# Side-chain changes in a minibinder against a Proteinivoraceae phosphoesterase

The target was a phosphoesterase from Proteinivoraceae: MIVIPVFSDTHGFKETIKKCGEIAMGYDFFFHLGDNIKDALEIEGFCGKQGFKVVGNTDIGAKGDEKILLTIKGKRILLCHGHQFGVKSGLTRLSYYCEENGIDLAVFGHTHVSLITEINGVKYFNPGSAVLPRGGTIRSYGLISISDEGIWLEIKSL

The starting minibinder was: SAAERERRRRRAEARARAHYERLLREARDGDVEIEMQELGGGRFIVIRRRRGTSEINLFDEDDPNQ

Backbone model:
Amino acid sequence: MIVIPVFSDTHGFKETIKKCGEIAMGYDFFFHLGDNIKDALEIEGFCGKQGFKVVGNTDIGAKGDEKILLTIKGKRILLCHGHQFGVKSGLTRLSYYCEENGIDLAVFGHTHVSLITEINGVKYFNPGSAVLPRGGTIRSYGLISISDEGIWLEIKSL
Amino acid sequence: SAAERERRRRRAEARARAHYERLLREARDGDVEIEMQELGGGRFIVIRRRRGTSEINLFDEDDPNQ
Repeated sequence: MIVIPVFSDTHGFKETIKKCGEIAMGYDFFFHLGDNIKDALEIEGFCGKQGFKVVGNTDIGAKGDEKILLTIKGKRILLCHGHQFGVKSGLTRLSYYCEENGIDLAVFGHTHVSLITEINGVKYFNPGSAVLPRGGTIRSYGLISISDEGIWLEIKSL
Repeated sequence: SAAERERRRRRAEARARAHYERLLREARDGDVEIEMQELGGGRFIVIRRRRGTSEINLFDEDDPNQ
């Protein structure tokens, strides 16, 4: 069983970034979905753990991956901020990409709304915003649990 | 035991190295960099960087395809 904390849309808020670092200390590595990618670097510095991180739409001019494709325990996992796929307007474009590329789990942010859903056998996971939740949701982060038998997803309050 | 943990770590490393060497032999247009890193905890990653996208395979002792 591998368990991965997931942070998104931290927007440079220092107290929240520190809290994310404290959480990440309990794990071997973490995901950060952008806005902003520099916040993931601060979390790495705080906790000493590897962050897998992507650029968000407000990371103008920043160097970094727009997408990461991870294979863990035979599961194919997409990390992206989600603006590339218009996720504020729904999951249609993201779902086409995922189905075309054999993705088991898509992990994205951008909307600031936590979400767990499944479309045609593909899991979609938004941990929400650690700082600025929208849509009546709360400040949150995610946990991804992966084993040979499957993927389990949880939204955690901050 | 420490010896048993080290044997498991070496197996994970060998699988990661085999994958890394395969990627080097099969390198294609658009590959910017291929690298292998130890992640800690007996885990290794192999990274294939392309423009705007990284592909990453994680290897540990619990890999089901032993």

All structures and binding outcomes described here were predicted by computation, and none was measured.

## The paired strand and its hydrophobic face

Bearing R43N, T53E and I56L, the first candidate was predicted to bind less strongly than the starting design, which remained the incumbent. On the binder's second strand, N43 replaced a salt bridge to target D28 with a hydrogen bond. On its third strand, which paired with a target strand, E53 formed a salt bridge to target K67, while L56 preserved the packing against target F52, I68 and L70. No single change could be blamed.

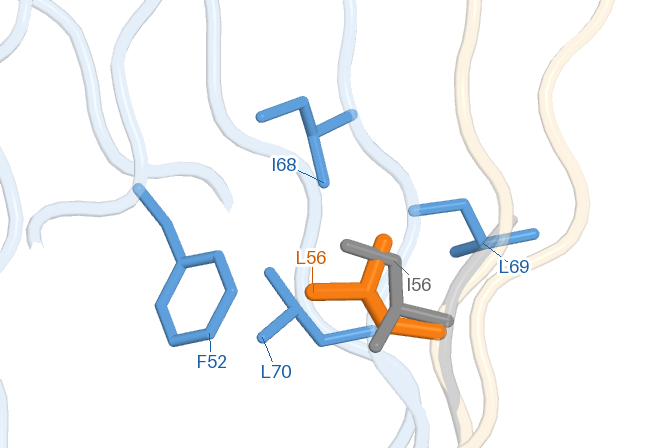
I56L beside target F52, I68 and L70, with the old side chain gray, the new one orange and target residues blue. Each close-up shows one of several predicted models, with close polar atoms joined by dashes; the text follows the consensus of the predictions, so the two can differ.

With I45M, L58R and P64E included, the binder was expected to underperform the incumbent by a wide margin. M45 still lay against target F52, and R58 kept the backbone pairing with target T71, but binder D60 lost its salt bridge to target K73 and binder L39 left target Q50. Placing a charged arginine against the hydrophobic target residues F29 and I72 was a plausible cause.

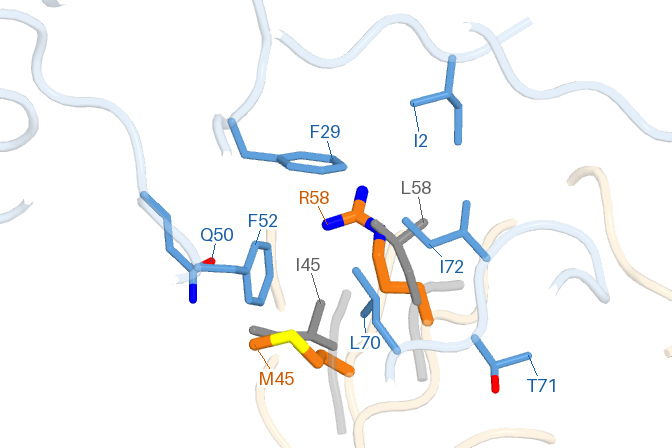
L58R and I45M with target F29, F52, T71 and I72.

Following V32D, I45L and L58I, the modelled complex showed essentially unchanged binding. Binder residue 32 made no lasting contact, and L45 maintained the packing on target F52. I58 exchanged target F29 for F52, L70 and I72, while binder I56 lost touch with L70, suggesting that hydrophobic contact had merely been redistributed.

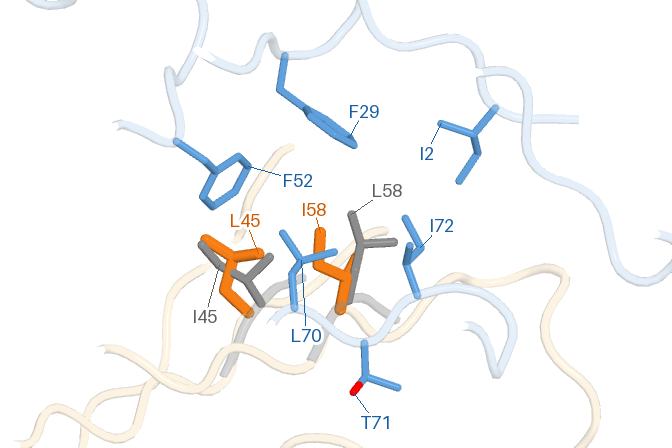
L58I and I45L with target F29, F52, L70 and I72.

The sequence containing I56K, L58T and P64F was predicted to bind far more loosely. It could not be placed reliably on the target, so its contacts were unknown. Binder I56 and L58 had covered target F29, F52, I68 and L70, a nonpolar surface probably ill suited to a charged lysine and a small, polar threonine.

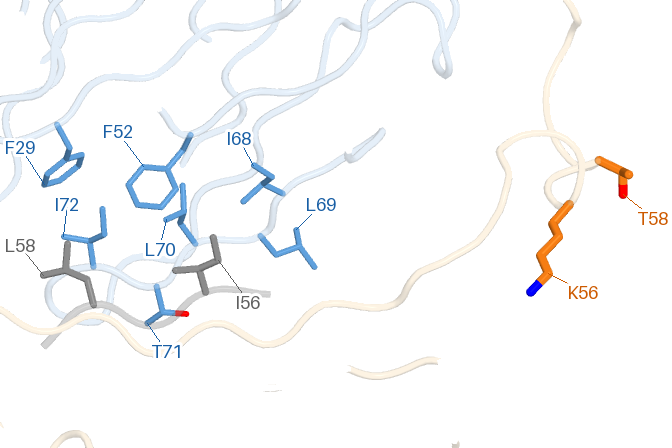
I56K and L58T laid onto the incumbent's pose, near target F29, F52, I68 and L70.

Carrying Q37N, E55I and N57L, the binder had about the same computed strength as the incumbent. I55 rested on target L69 as the glutamate had, L57 made fuller contact with target T71, and N37 gave up a glancing contact with target Q50. Extra hydrophobicity on this side of the strand brought no evident benefit in this combination.

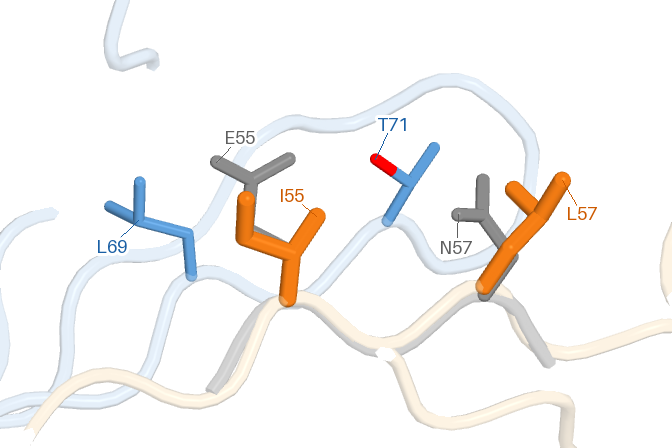
E55I and N57L beside target L69 and T71.

With L39F, I56V and P64A in place, the candidate was expected to track the incumbent closely. On the binder's first strand, F39 reached target F52 in addition to F29 and Q50, whereas the shorter V56 no longer reached target I68. These effects may have offset each other. A64 lost only a marginal contact with target D148.

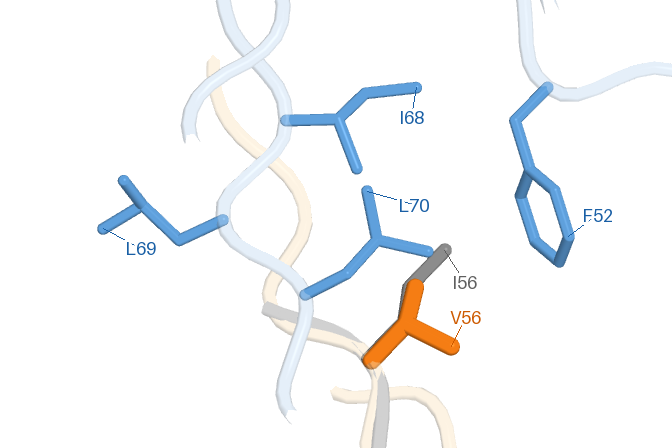
I56V with target F52, I68 and L70.

After I56M, N57T and D63E, predicted binding was about the same. M56 reproduced the isoleucine's packing and its backbone hydrogen bonds to target L69 and T71, consistent with a flexible, nonpolar chain adapting to the site. T57 settled against target T71, and E63 lost a faint contact with target K73.

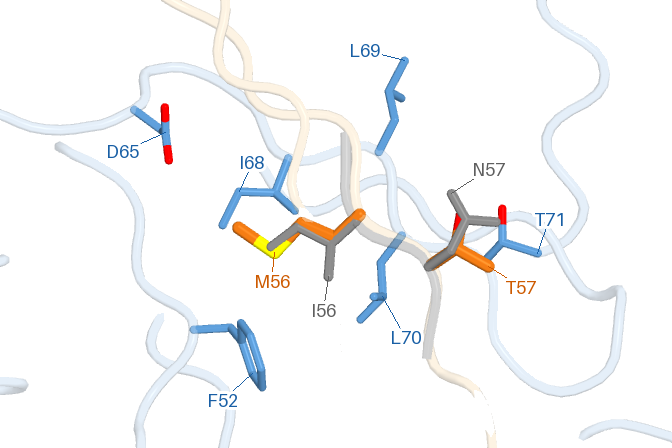
I56M and N57T with target F52, I68, L70 and T71.

The candidate containing L39Y, E55Y and L58Q bound far more loosely in the prediction. Y39 retained target F29 but lost Q50, and Y55 stayed on target L69. Q58 kept its backbone pairing and touched target I72, yet no longer covered F29. As with arginine, a polar group at binder position 58 seemed a poor substitute for leucine, although it was not tested alone.

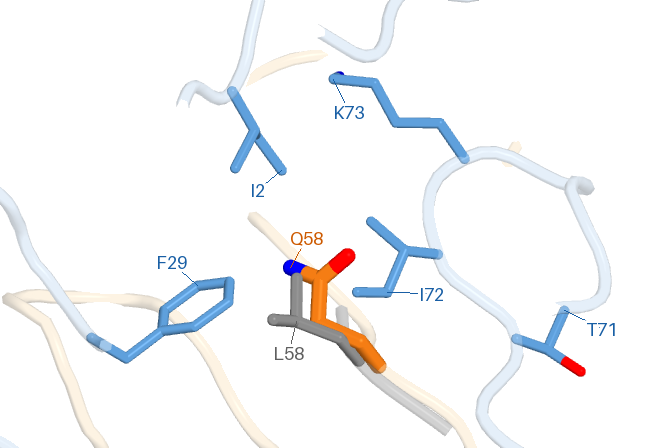
L58Q with target F29, T71 and I72.

## The target's D65 loop and the polar rim

Bearing S54F, N57R and D62S, the binder was predicted to bind much less strongly. S54 had hydrogen-bonded to target D65 and paired with the backbone of target K67. F54 lost these bonds while packing against target D65 and I68, and binder G52 came unpaired from target E66 and K67. The bulky ring probably pried this end of the strand away, outweighing new contacts from R57 to target T71 and from S62 to target K73.

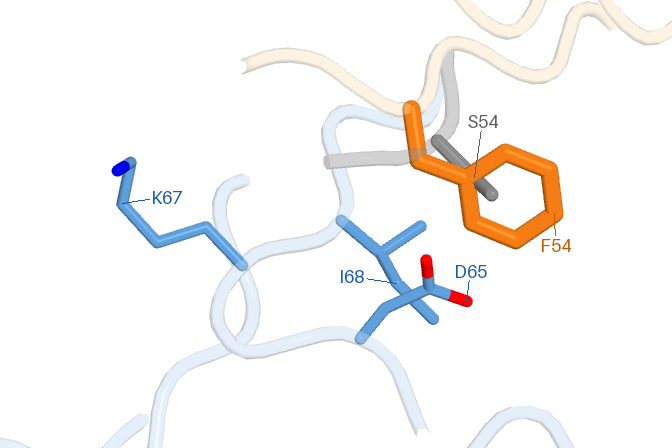
S54F beside target D65, K67 and I68.

When L39H, R43H and E55Y were included, the binder was expected to perform much like the incumbent. H39 lost target F29, but H43 picked it up and hydrogen-bonded to target D28 in place of the salt bridge, a possible compensation. Y55 again lay on target L69, which made it a less likely cause of the earlier loss alongside L58Q.

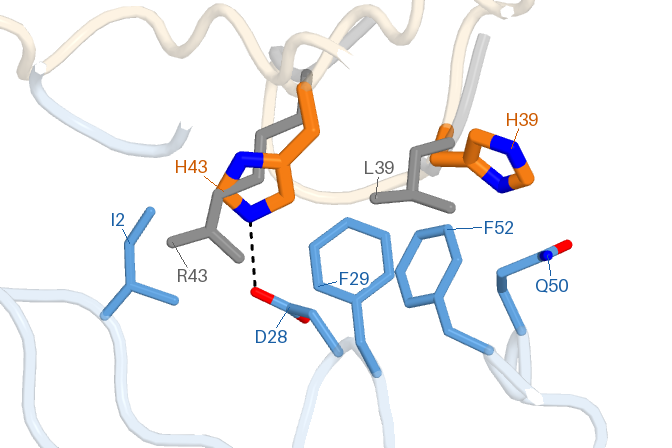
R43H and L39H with target D28, F29 and Q50.

Following Q37H, R43N and G52H, the complex showed severely impaired predicted binding. H52 kept the backbone bonds to target E66 and K67, but N43 gave up the salt bridge to target D28, H37 made no stable contact, and binder T53 lost its hydrogen bond to K67. These modest differences did not explain so large a drop. The binder's loop may have needed a conformation that glycine adopts more easily.

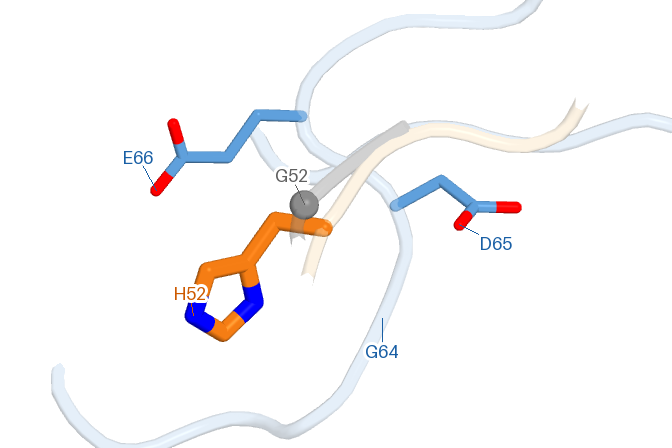
G52H beside target G64, D65 and E66.

The sequence containing R49Q, E55R and N57L bound with roughly unchanged tightness in the model. Q49 gained a hydrogen bond to target D65, and L57 leaned on target T71. R55 still covered target L69 but brought its positive charge near target R76, perhaps cancelling those gains.

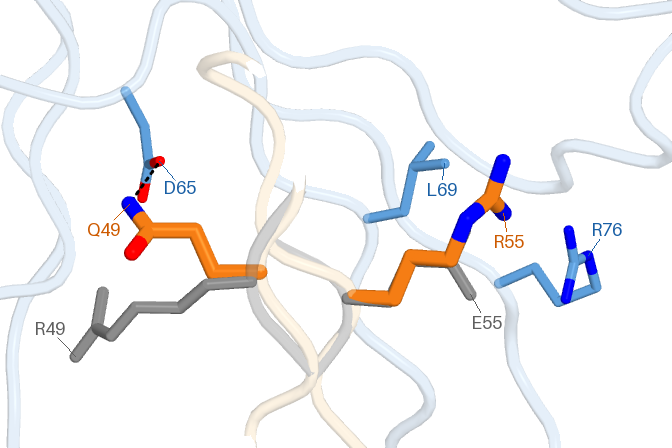
E55R and R49Q with target D65, L69 and R76.

Carrying T53I, N57Q and E61P, the binder was predicted to bind more strongly, and it became the incumbent. I53 packed against target K67 without the former hydrogen bond, Q57 engaged target T71 more fully, and binder D60 lost its salt bridge to target K73. The contacts offered no clear explanation. P61 had no persistent partner on the target, though proline could have stiffened the binder's loop.

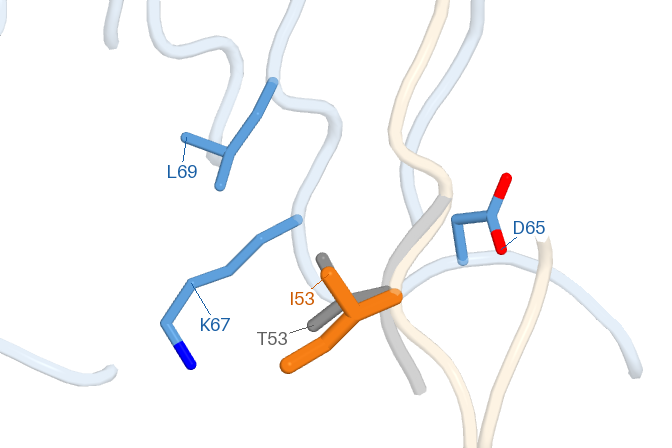
T53I with target D65, K67 and L69.

## Both faces of the shared sheet

With R43E, I56L and L58F added, the candidate was expected to fall far short of the new incumbent. E43 turned the salt bridge with target D28 into an encounter between negative charges, and L56 lost target I68. F58 touched more of the target, adding F52 and L70, but repulsion, poorer fit or crowding by the ring apparently mattered more.

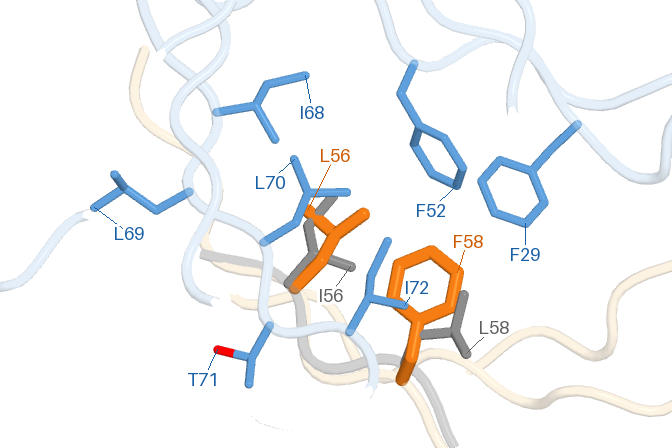
I56L and L58F with target F29, F52, I68, L70 and I72.

After L39E, I56N and P64E, computed binding was greatly impaired, and no dependable arrangement of the complex emerged. In the incumbent, L39 and I56 together had covered target F29, F52, I68 and L70. Replacing them with a carboxylate and an amide probably removed much of the hydrophobic drive to associate.

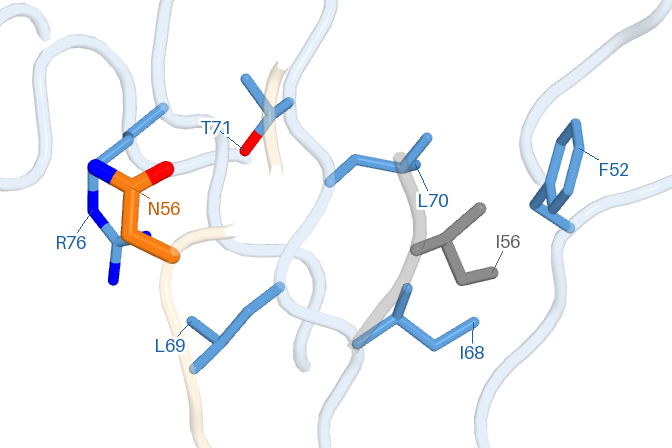
I56N laid onto the incumbent's pose, near target F52, I68 and L70.

The sequence containing R43N, I53T and Q57I was predicted to bind about as tightly as the incumbent. T53 recovered its hydrogen bond to target K67, and binder D60 its salt bridge to target K73, while N43 hydrogen-bonded to target D28 and I57 only grazed target T71. Neither isoleucine at binder position 53 nor arginine at 43 therefore appeared indispensable.

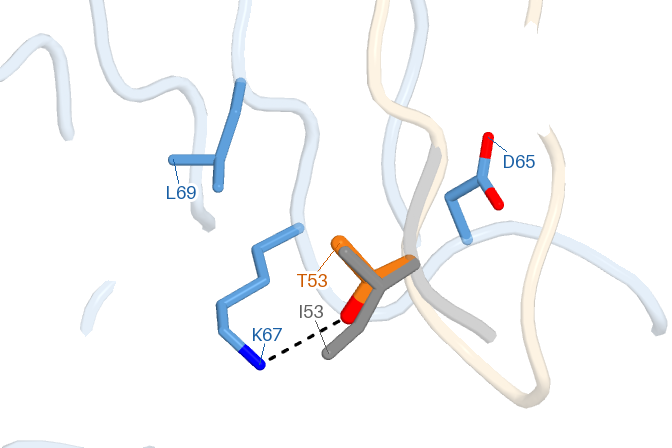
I53T with target D65, K67 and L69.

Bearing L39M, S54T and E55R, the binder bound less strongly in the model. M39 preserved the leucine's contacts, and R55 again approached target R76. T54 kept the hydrogen bond to target D65, but binder G52 lost its pairing with target E66 and K67, as it had alongside S54F. Even an added methyl group may have been too much at position 54.

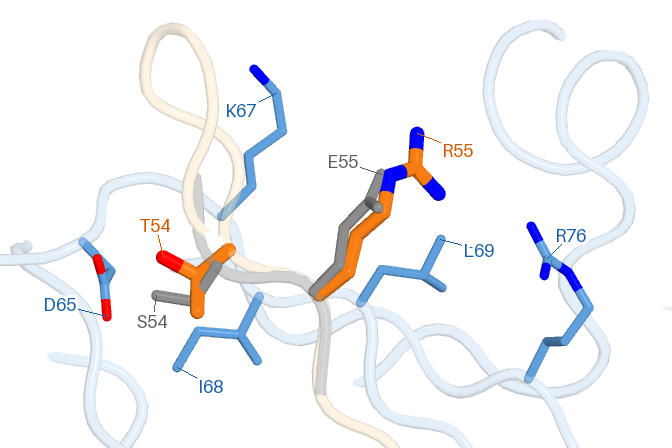
S54T and E55R with target D65, K67, L69 and R76.

With Q37R, E55V and Q57I included, the candidate was expected to outbind the incumbent, and it took its place. R37 converted a glancing contact with target Q50 into a hydrogen bond, and binder D60 regained target K73, although binder L39 lost target F52. V55 sat on target L69, while I57 only brushed target T71. Both are β-branched and may have steadied the strand, but the credit could not be divided.

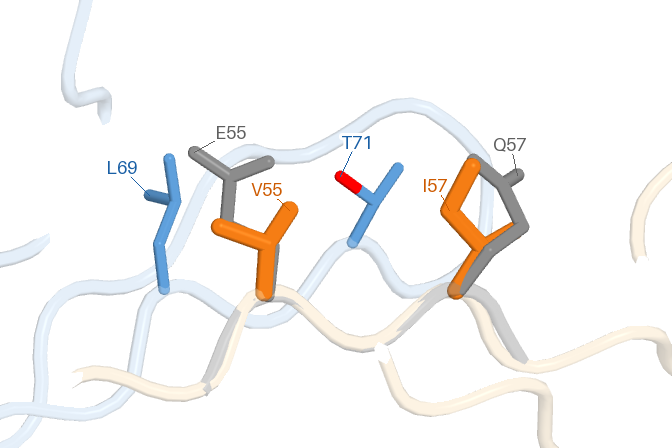
E55V and Q57I beside target L69 and T71.

Following R37E, R49K and L58I, the complex showed impaired predicted binding, and the changes were discarded. E37 lost the hydrogen bond to target Q50, K49 lost the salt bridge that R49 had by then formed with target D65, and binder D60 parted from target K73. I58 added packing on target F52 and L70, which seemingly did not make up for the polar losses.

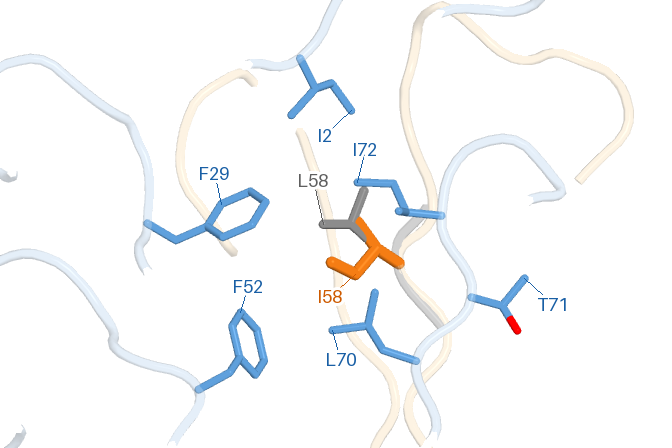
L58I with target F29, F52, L70 and I72.

## The interface as a whole

The best design carried Q37R, T53I, E55V, N57I and E61P relative to the start, and was predicted to bind far more strongly than that design.

Its sequence was: SAAERERRRRRAEARARAHYERLLREARDGDVEIEMRELGGGRFIVIRRRRGISVIILFDPDDPNQ

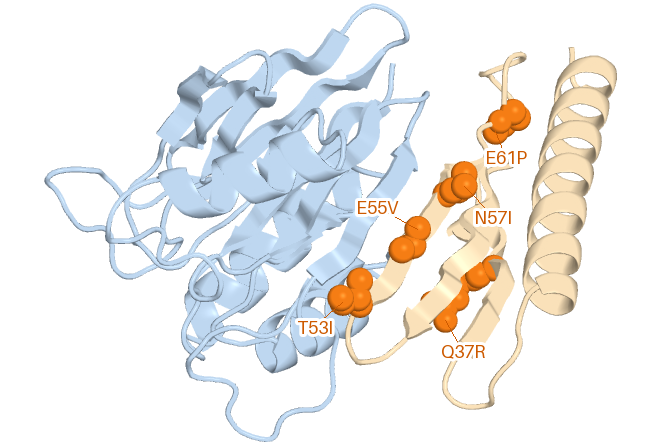
The final complex, with the target pale blue, the binder pale orange and side chains that differ from the start as orange spheres.

The predictions favored a binder that extended the target's sheet, with the backbones of binder G52, S54, I56 and L58 pairing along target E66 to T71. Beside this pairing, nonpolar side chains at binder positions 39, 45, 56 and 58 covered target F29, F52, I68, L70 and I72. Position 56 accommodated isoleucine, valine or methionine, whereas leucine appeared only in candidates predicted to be weaker. Leucine was the safest residue at 58, where isoleucine gave mixed results. Position 39 was more permissive, accepting phenylalanine or histidine in some combinations.

Around this core, the predictions favored glycine at binder position 52, a small serine at 54 bonding to target D65, and β-branched residues at the otherwise tolerant positions 55 and 57. Binder R37, R43 and R49 met target Q50, D28 and D65, respectively, and binder D60 met target K73.

The computed losses argued against polar or charged residues at binder positions 56 and 58, added bulk at 52 or 54, and an acid facing target D28. Larger hydrophobic contact, as with phenylalanine at 58, was no assurance of improvement. Because every candidate combined several changes, these preferences remained inferences from the series as a whole.